The binder covers a patch of loops and helices on a glutaredoxin domain-containing protein from unclassified candidate division KSB1. One side of this surface is polar and rich in positive charge, while the other exposes leucine and alanine side chains.

Target sequence, possibly one domain of the protein: MTKNNSSILILRTRNCRKSNLIIRFLENYNIPHEVKSLETDPDAQKIAARLNILSSPGIVVNGQAVNPYELIENCQIKNPAETKQLLQNSLEEDE

Starting design, an 85-residue minibinder: SPSDITAEEALEALRRMRREGVIERFQAPFYHNAMFRVILPKGEGELWILFDDDGKMISWFLDEPSFFSKYFDLFLEFVRRVRRQ

Computed backbone of the complex, before any changes:
Amino acid sequence: MTKNNSSILILRTRNCRKSNLIIRFLENYNIPHEVKSLETDPDAQKIAARLNILSSPGIVVNGQAVNPYELIENCQIKNPAETKQLLQNSLEEDE
Amino acid sequence: SPSDITAEEALEALRRMRREGVIERFQAPFYHNAMFRVILPKGEGELWILFDDDGKMISWFLDEPSFFSKYFDLFLEFVRRVRRQ
């Protein structure tokens, strides 16, 4: 583990293309993240309820919801460089 | 079977449930992979209904004590009423 322990959590349902897109992006850029199932994981369900996340994917960065439609347009990452910087700023030393 | 319920049927069922006072209110975003958030009356909690990319219901959960699973049964009853039109 590095001191850059900012958390990225993806809450997903099965058969969700937007979720696959975000997870693939994070993997391609080697950005650490967790994935939890909204269908089967009570922790994911509690987080969605607390943050009022009403769609898959739920994108949670340092405990705060990120609007996936600011990142995704027409089933593609809208601006990859901007998205990487937004998510990398969340990898700074915080909880 | 709950797996065949569409988001459109669910939305109409929830509208009827609200009109009849069975639920307090709901949030139903426009997306096919959406989750509908249903506020149960008198602080009894919330029912969440989950849909896939094709707008088919795939799951549900309660954000409060399990004794309130009857609201999912009521939801299914209202879906059946919607389908009979």
């Amino acid at each position: 583990m590095t001191k850059n322990n900012s958390s990225i959590l993806i809450l997903r349902t099965r058969n969700c293309r937007k979720s696959n897109l975000i997870i693939r992006f994070l993997e391609n850029y080697n950005i650490p993240h967790e994935v939890k199932s909204l269908e089967t994981d009570p922790d994911a369900q509690k987080i969605a309820a607390r943050l009022n996340i009403l769609s898959s994917p739920g994108i949670v960065v340092n405990g705060q919801a990120v609007n996936p439609y600011e990142l995704i347009e027409n089933c593609q990452i809208k601006n990859p460089a901007e998205t990487k910087q937004l998510l990398q700023n969340s990898l700074e030393e915080d909880e | 079977s709950p797996s065949d319920i569409t988001a459109e049927e669910a939305l109409e069922a929830l509208r009827r449930m609200r009109r009849e006072g069975v639920i307090e209110r709901f949030q139903a975003p426009f997306y096919h992979n959406a989750m509908f958030r249903v506020i149960l009356p008198k602080g009894e909690g919330e029912l969440w209904i989950l849909f896939d990319d094709d707008g088919k219901m795939i799951s549900w959960f309660l954000d409060e004590p399990s004794f309130f699973s009857k609201y999912f049964d009521l939801f299914l009853e209202f879906v059946r009423r919607v389908r009979r039109q």

The structures and binding effects described here are model predictions, and experiments might show otherwise.

At the start, the binder's Gln27, Pro29, Met35, Arg37 and Trp48 surround target Leu54, its Leu50 and Ile58 meet target Glu39, and its Asp53 forms a salt bridge with target Arg17. Each round makes replacements in the incumbent, the best binder so far, and is judged against it.

Round 1. How does the starting design respond to Ala34Leu/Phe51Gly/Ser59Asp?

Result: Predicted affinity decreases sharply, and the binder can no longer be placed reliably. Loop residue Ala34 grazed target Leu54 and Ser55, while Phe51 and Ser59, on strands, lay by target Thr13 and Glu39 respectively. Aspartate might repel Glu39, and glycine might weaken the sheet, but the effects cannot be separated.

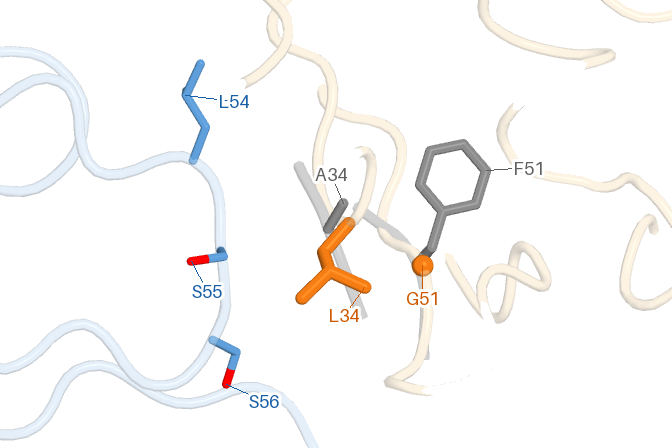
Ala34Leu and Phe51Gly near target Leu54, Ser55 and Ser56, with old side chains gray, new ones orange and target residues blue. In every panel, a dashed line is a polar contact in that particular model; a bond that most other predictions lack is treated as absent in the text.

Round 2. What follows from Pro29Gln/Asn33Met/Ile58Lys?

Result: A large predicted loss, with no dependable model of the complex. The binder's Pro29 rested on target Leu54, and its Ile58 on target Thr13, Arg14 and Glu39. Its loop residue Asn33 hydrogen-bonded to target Lys18 and, backbone to backbone, to Ser56. Disturbing any of these sites could be responsible.

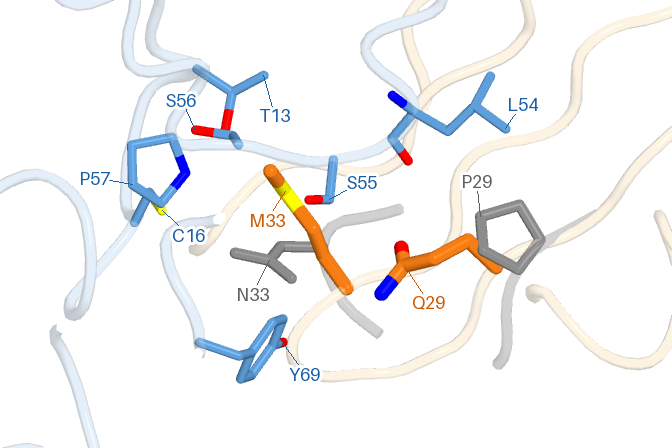
Asn33Met and Pro29Gln laid onto the earlier pose, near target Cys16, Leu54, Ser56 and Tyr69.

Round 3. What is the effect of Arg16Glu/Ile39Tyr/Ser59Ala?

Result: The combination is predicted to boost binding and becomes the incumbent. Position 16, in the binder's first helix, has no lasting contact before or after. On the strands, Tyr39 just reaches target Asn52, and Ala59 lies against target Glu39 as serine did. Elsewhere, binder Asn33 and Asp52 gain hydrogen bonds to target Asn15, and binder Arg37 settles against target Ala49. This round alone cannot apportion the credit.

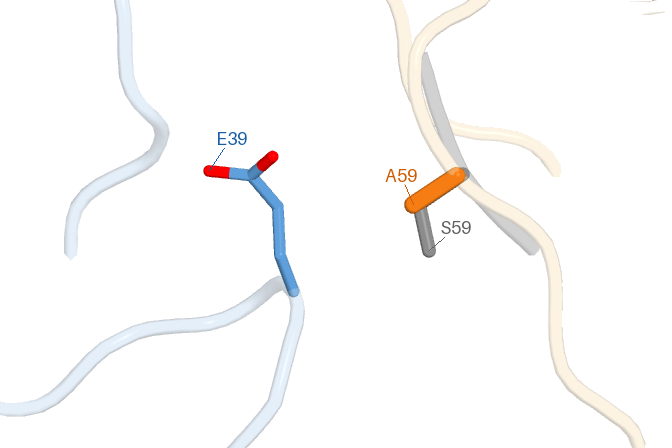
Ser59Ala beside target Glu39.

Round 4. What happens with the reversion Tyr39Ile?

Result: It is predicted to be strongly deleterious, leaving the binding mode uncertain. Binder Tyr39 therefore matters in this background, although the starting design docked with isoleucine. Its faint contact with target Asn52 hardly explains so large an effect; the ring may support the surrounding binder structure.

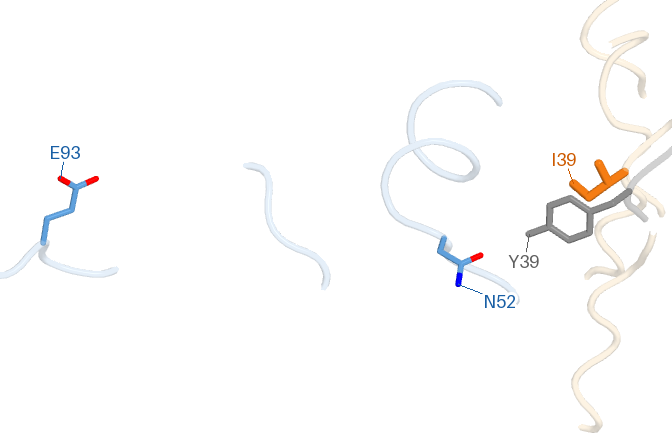
Tyr39Ile near target Asn52 and Glu93.

Round 5. How does Asp73Arg, in the binder's second helix, compare?

Result: The variant is inferior by the score. Neither side chain holds a contact with the target, so the interface offers no explanation. Reversing the charge might disturb the helix or make the binder less attractive to a basic patch.

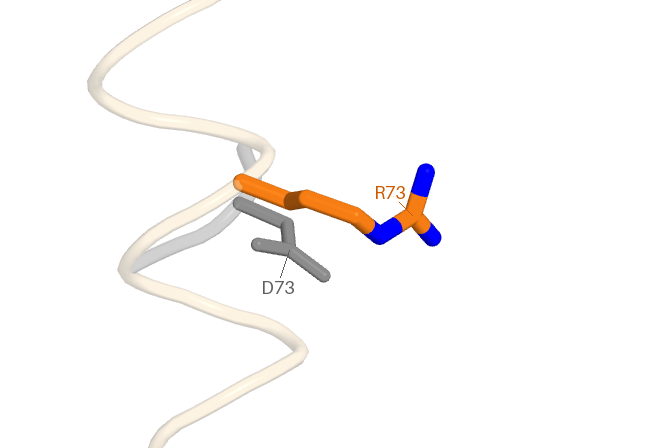
Asp73Arg, with no target residue close enough to draw.

Round 6. What do the loop replacements His32Asp/Asp63Gly/Phe67Asp do?

Result: Predicted affinity increases, and all three are carried forward. Binder His32 had no persistent contact, whereas Asp32 brushes target Lys18, Ser55 and Tyr69, and its neighbor Tyr31 now leans on Ser55 as well as Tyr69. Binder positions 63 and 67 stay out of contact. An acid near Lys18 is a plausible contributor, but it is not tested alone.

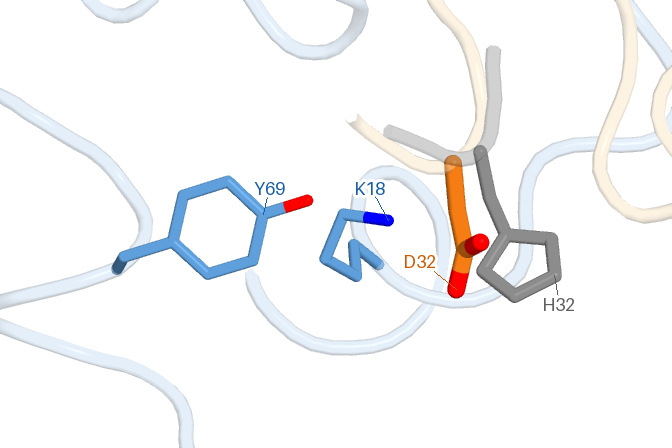
His32Asp near target Lys18 and Tyr69.

Round 7. How does Asn33Arg/Arg37Lys/Phe61Val fare?

Result: The set is predicted to diminish binding greatly, and no trustworthy pose emerges. Binder Asn33 was hydrogen-bonded to target Lys18, which arginine could repel. Binder Arg37 bonded to target Asn52 and the Ala49 backbone, a span that lysine may struggle to bridge. Valine also offers less surface than Phe61, which lay against target Gln45. Each is a possible cause.

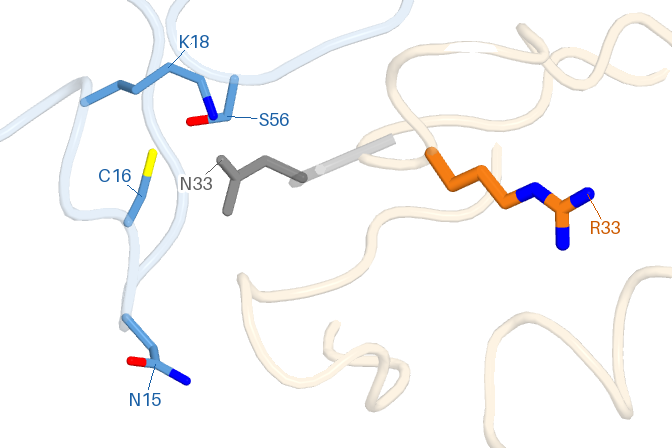
Asn33Arg laid onto the earlier pose, among target Asn15, Cys16, Lys18 and Ser56.

Round 8. What about Glu24Leu, on the binder's first strand?

Result: The replacement is predicted to be neutral, and the incumbent stays. Neither residue engages the target, which probably explains the tolerance. Binder Met35 picks up a contact with target Ile53, to no evident benefit.

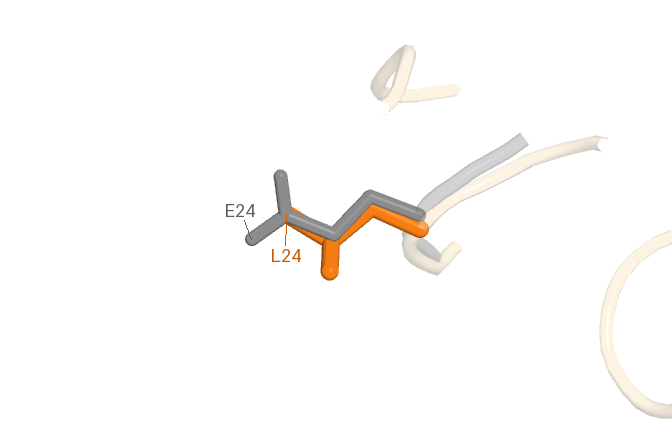
Glu24Leu, with no target residue within drawing range.

Round 9. What comes of Leu50Ala, on the binder's third strand?

Result: A predicted gain, giving a new incumbent. Leu50 lay against target Leu38 and Glu39, whereas alanine only skims target Thr13. Binder Trp60 now takes over the contacts with Leu38 and Glu39, and binder Asp52 forms a salt bridge with target Arg14. In exchange, binder Tyr31 loses its packing against target Ser55, and binder Asn33 against target Cys16 and Ser56. The smaller side chain seems to let the binder reseat, making room for the broad tryptophan ring.

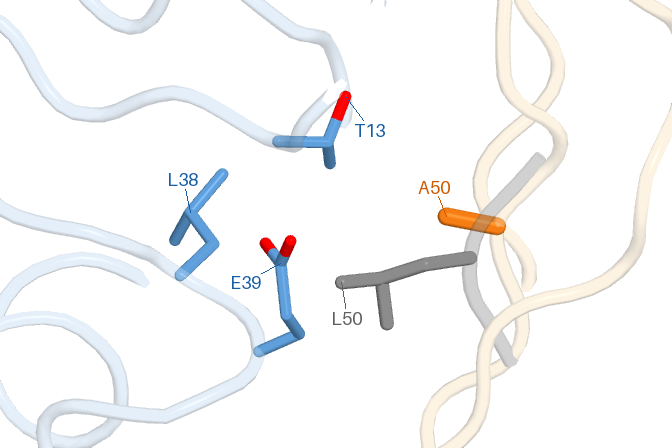
Leu50Ala near target Thr13, Leu38 and Glu39.

Round 10. Where does Ile58Leu, on the fourth strand, leave the design?

Result: Predicted affinity is essentially unchanged, so Ile58 remains. Both isomers fit against target Thr13, Arg14 and Glu39, suggesting that nonpolar bulk matters more here than branching. A new contact between binder Trp48 and target Ile53 brings no clear advantage.

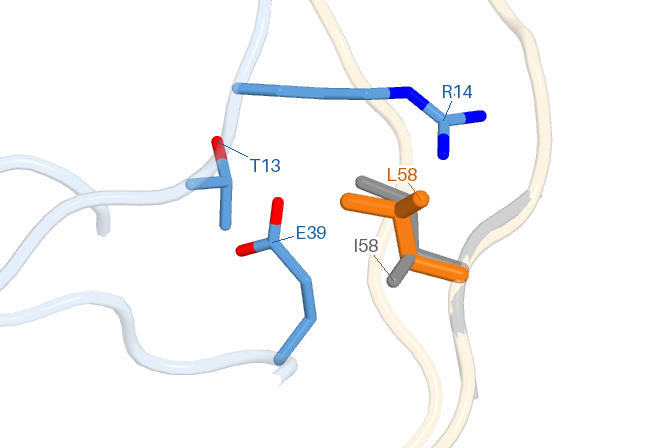
Ile58Leu against target Thr13, Arg14 and Glu39.

Round 11. How is Gln27Ile, on the first strand, received?

Result: The two designs are about level by the score, and Gln27 is retained. Either side chain rests on target Leu54. Glutamine's methylene groups may already supply the nonpolar surface that this contact can use.

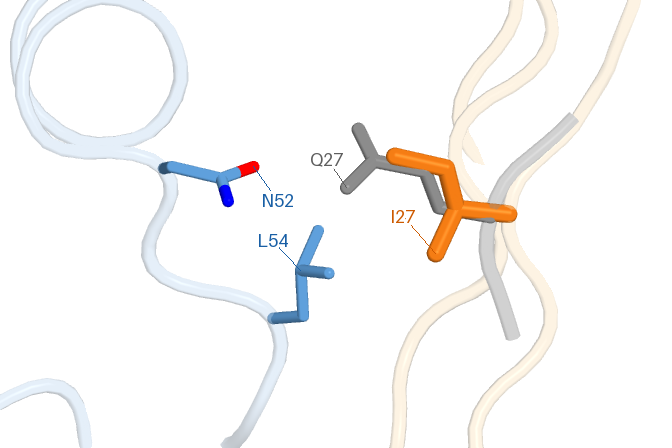
Gln27Ile near target Asn52 and Leu54.

Round 12. What does Lys56Glu, on the fourth strand, do?

Result: Predicted affinity falls steeply, and the binder shifts on the target. Lysine and glutamate both make only glancing contact with target Arg14. Charge alone would seem to favor glutamate, so this contact does not explain the loss. Lys56 may instead help organize the nearby acidic residues of the binder.

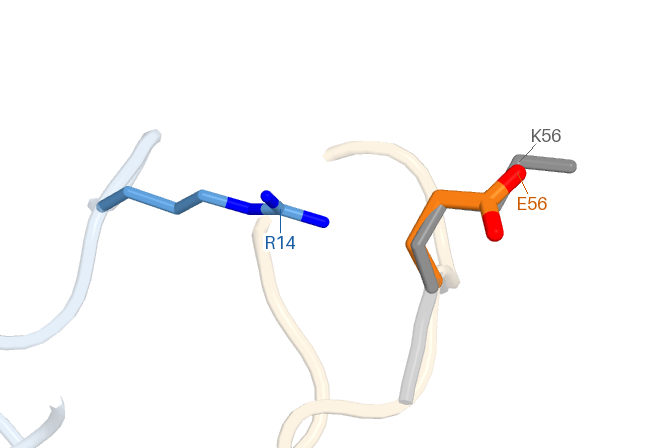
Lys56Glu beside target Arg14.

Round 13. What is the outcome of Asn33Ile?

Result: This replacement is predicted to be severely deleterious, with no credible docking. In the incumbent, binder Asn33 makes only light contact with target Lys18 and Ser55, yet here it is changed alone and clearly matters to the prediction. Asparagine adopts backbone angles that most residues, especially β-branched ones, disfavor, so it may be setting the loop's shape.

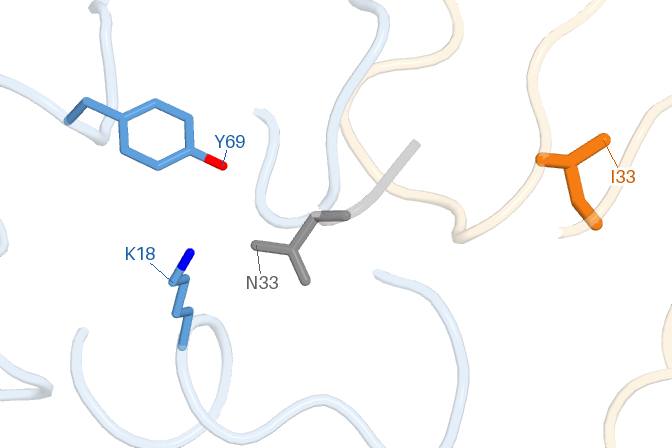
Asn33Ile laid onto the earlier pose, near target Lys18 and Tyr69.

Round 14. How does Gln27Asn/Asp32Arg/Leu62Lys perform?

Result: It is far inferior by the score, and its position on the target is unresolved. Binder Asp32 by now has a salt bridge with target Lys18, and arginine would turn that attraction into repulsion. Binder Gln27 and Leu62, which met target Leu54 and Gln45 respectively, give way to a shorter and a charged residue. The blame may be shared.

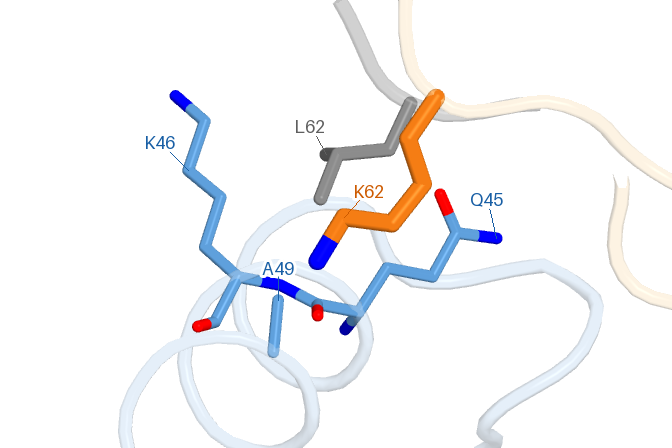
Leu62Lys laid onto the earlier pose, near target Gln45, Lys46 and Ala49.

Round 15. What results from Asn33Asp/Ala50Glu/Asp53Leu?

Result: A large predicted loss. Binder Asp33 gains a salt bridge with target Lys18 and a hydrogen bond to Tyr69, while binder Glu50 bonds to target Thr13, which Trp60 also reaches. However, binder Asp53 had gripped the target's Asn15–Arg17 stretch through backbone hydrogen bonds and a salt bridge, and leucine merely rests on Arg17. Losing that network may outweigh the new bonds, though the other replacements could also be costly.

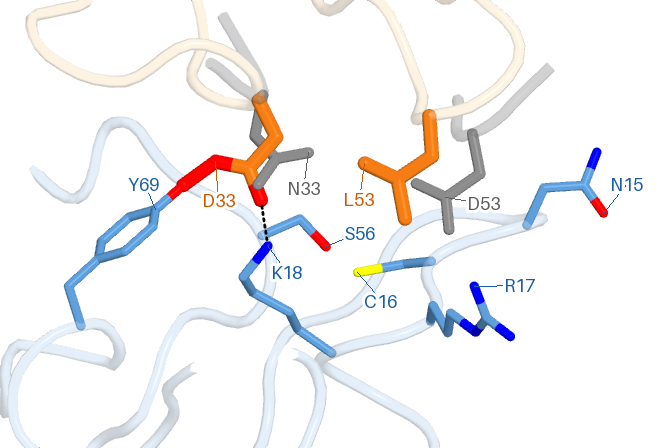
Asp53Leu and Asn33Asp near target Asn15, Arg17, Lys18 and Tyr69.

Round 16. What is predicted for Arg37Glu/Lys56Ala/Leu62Tyr?

Result: Predicted affinity drops heavily, and no convincing complex forms. Glutamate cannot donate the hydrogen bonds that binder Arg37 directs at target Asn52 and the Ala49 backbone. The variant also removes Lys56, near target Arg14, and puts a bulkier residue where Leu62 met target Gln45, so no single cause is established.

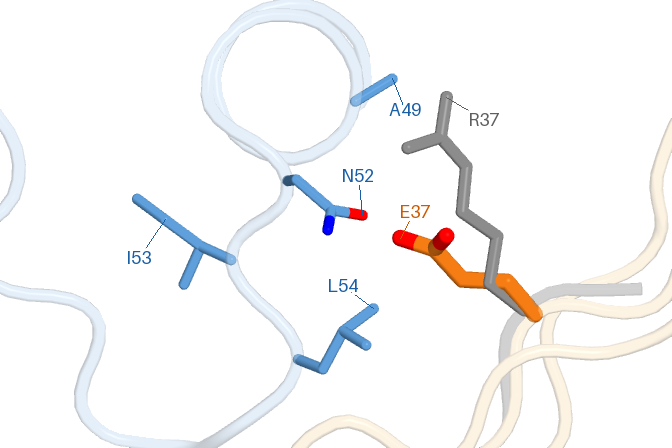
Arg37Glu laid onto the earlier pose, near target Ala49, Asn52, Ile53 and Leu54.

Round 17. How does the loop replacement Asp54Pro turn out?

Result: It is predicted to diminish binding. Binder Asp54 hydrogen-bonded to target Asn15, whereas proline makes no stable contact. Binder Asp53 loses its hold on Asn15 too, and Asp52 trades its salt bridge with target Arg14 for hydrogen bonds to Thr13 and the nearby backbone. Proline's rigid ring probably reshapes the acidic loop into a poorer fit.

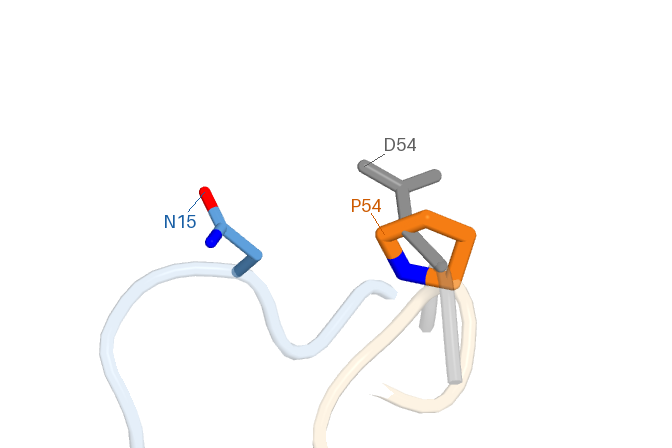
Asp54Pro beside target Asn15.

Round 18. What happens with Asn33Tyr/Trp48Tyr/Leu62Ala?

Result: The variant is markedly inferior by the score. Binder Trp48 covered target Ala48, Ala49 and Leu54, but tyrosine only grazes Ala49, and binder Arg37 loses its grip on that residue. Ala62 falls short of target Gln45, while Tyr33, like asparagine, makes only light contacts. Binder Asp52 and Trp60 gain contacts with target Asn15 and Thr13 respectively. Thinner packing along the target helix is a likely contributor, although the loop change may also count.

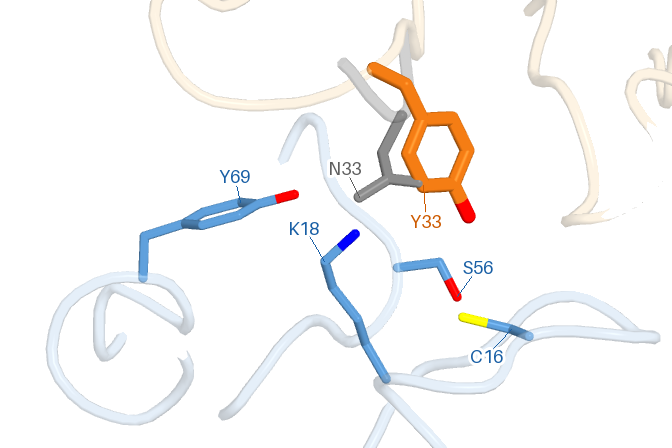
Asn33Tyr near target Cys16, Lys18, Ser56 and Tyr69.

The best design overall comes from round 9 and carries Arg16Glu/His32Asp/Ile39Tyr/Leu50Ala/Ser59Ala/Asp63Gly/Phe67Asp. It is far superior to the start by the score, and its interface is modelled with confidence.

Final sequence: SPSDITAEEALEALREMRREGVIERFQAPFYDNAMFRVYLPKGEGELWIAFDDDGKMIAWFLGEPSDFSKYFDLFLEFVRRVRRQ

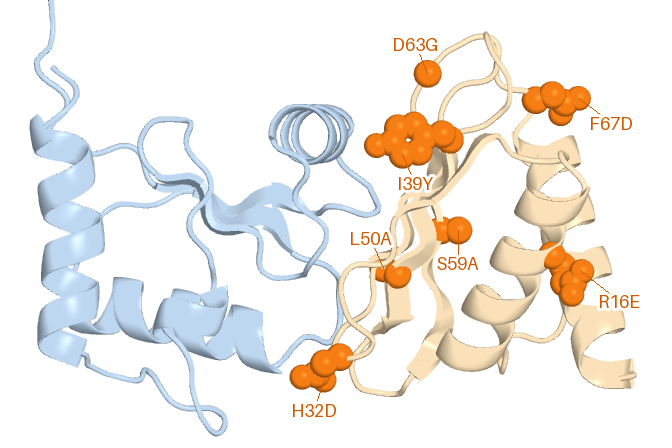
The final complex, with the target pale blue, the binder pale orange and side chains that differ from the start as orange spheres.

For this target, the predictions favor acidic side chains against the basic edge: binder Asp32, Asp52, Asp53 and Asp54, facing target Lys18, Arg14, Arg17 and Asn15 respectively. They also favor broad cover of target Leu54 and the adjoining helix by binder Pro29, Met35, Trp48 and glutamine or isoleucine at 27, with Arg37 supplying hydrogen bonds. Near target Leu38, Glu39 and Gln45, the preferred binder arrangement is a small residue at 50, alongside Trp60, Leu62 and isoleucine or leucine at 58. Support for many of these positions rests on modelled contacts and combined replacements.

Single replacements argue for keeping the binder's Asn33, Tyr39, Lys56 and Asp73, despite their slight or absent contacts. The predictions disfavor proline at binder position 54, and they warn against adding an acid, as at 56, simply because a target arginine is near.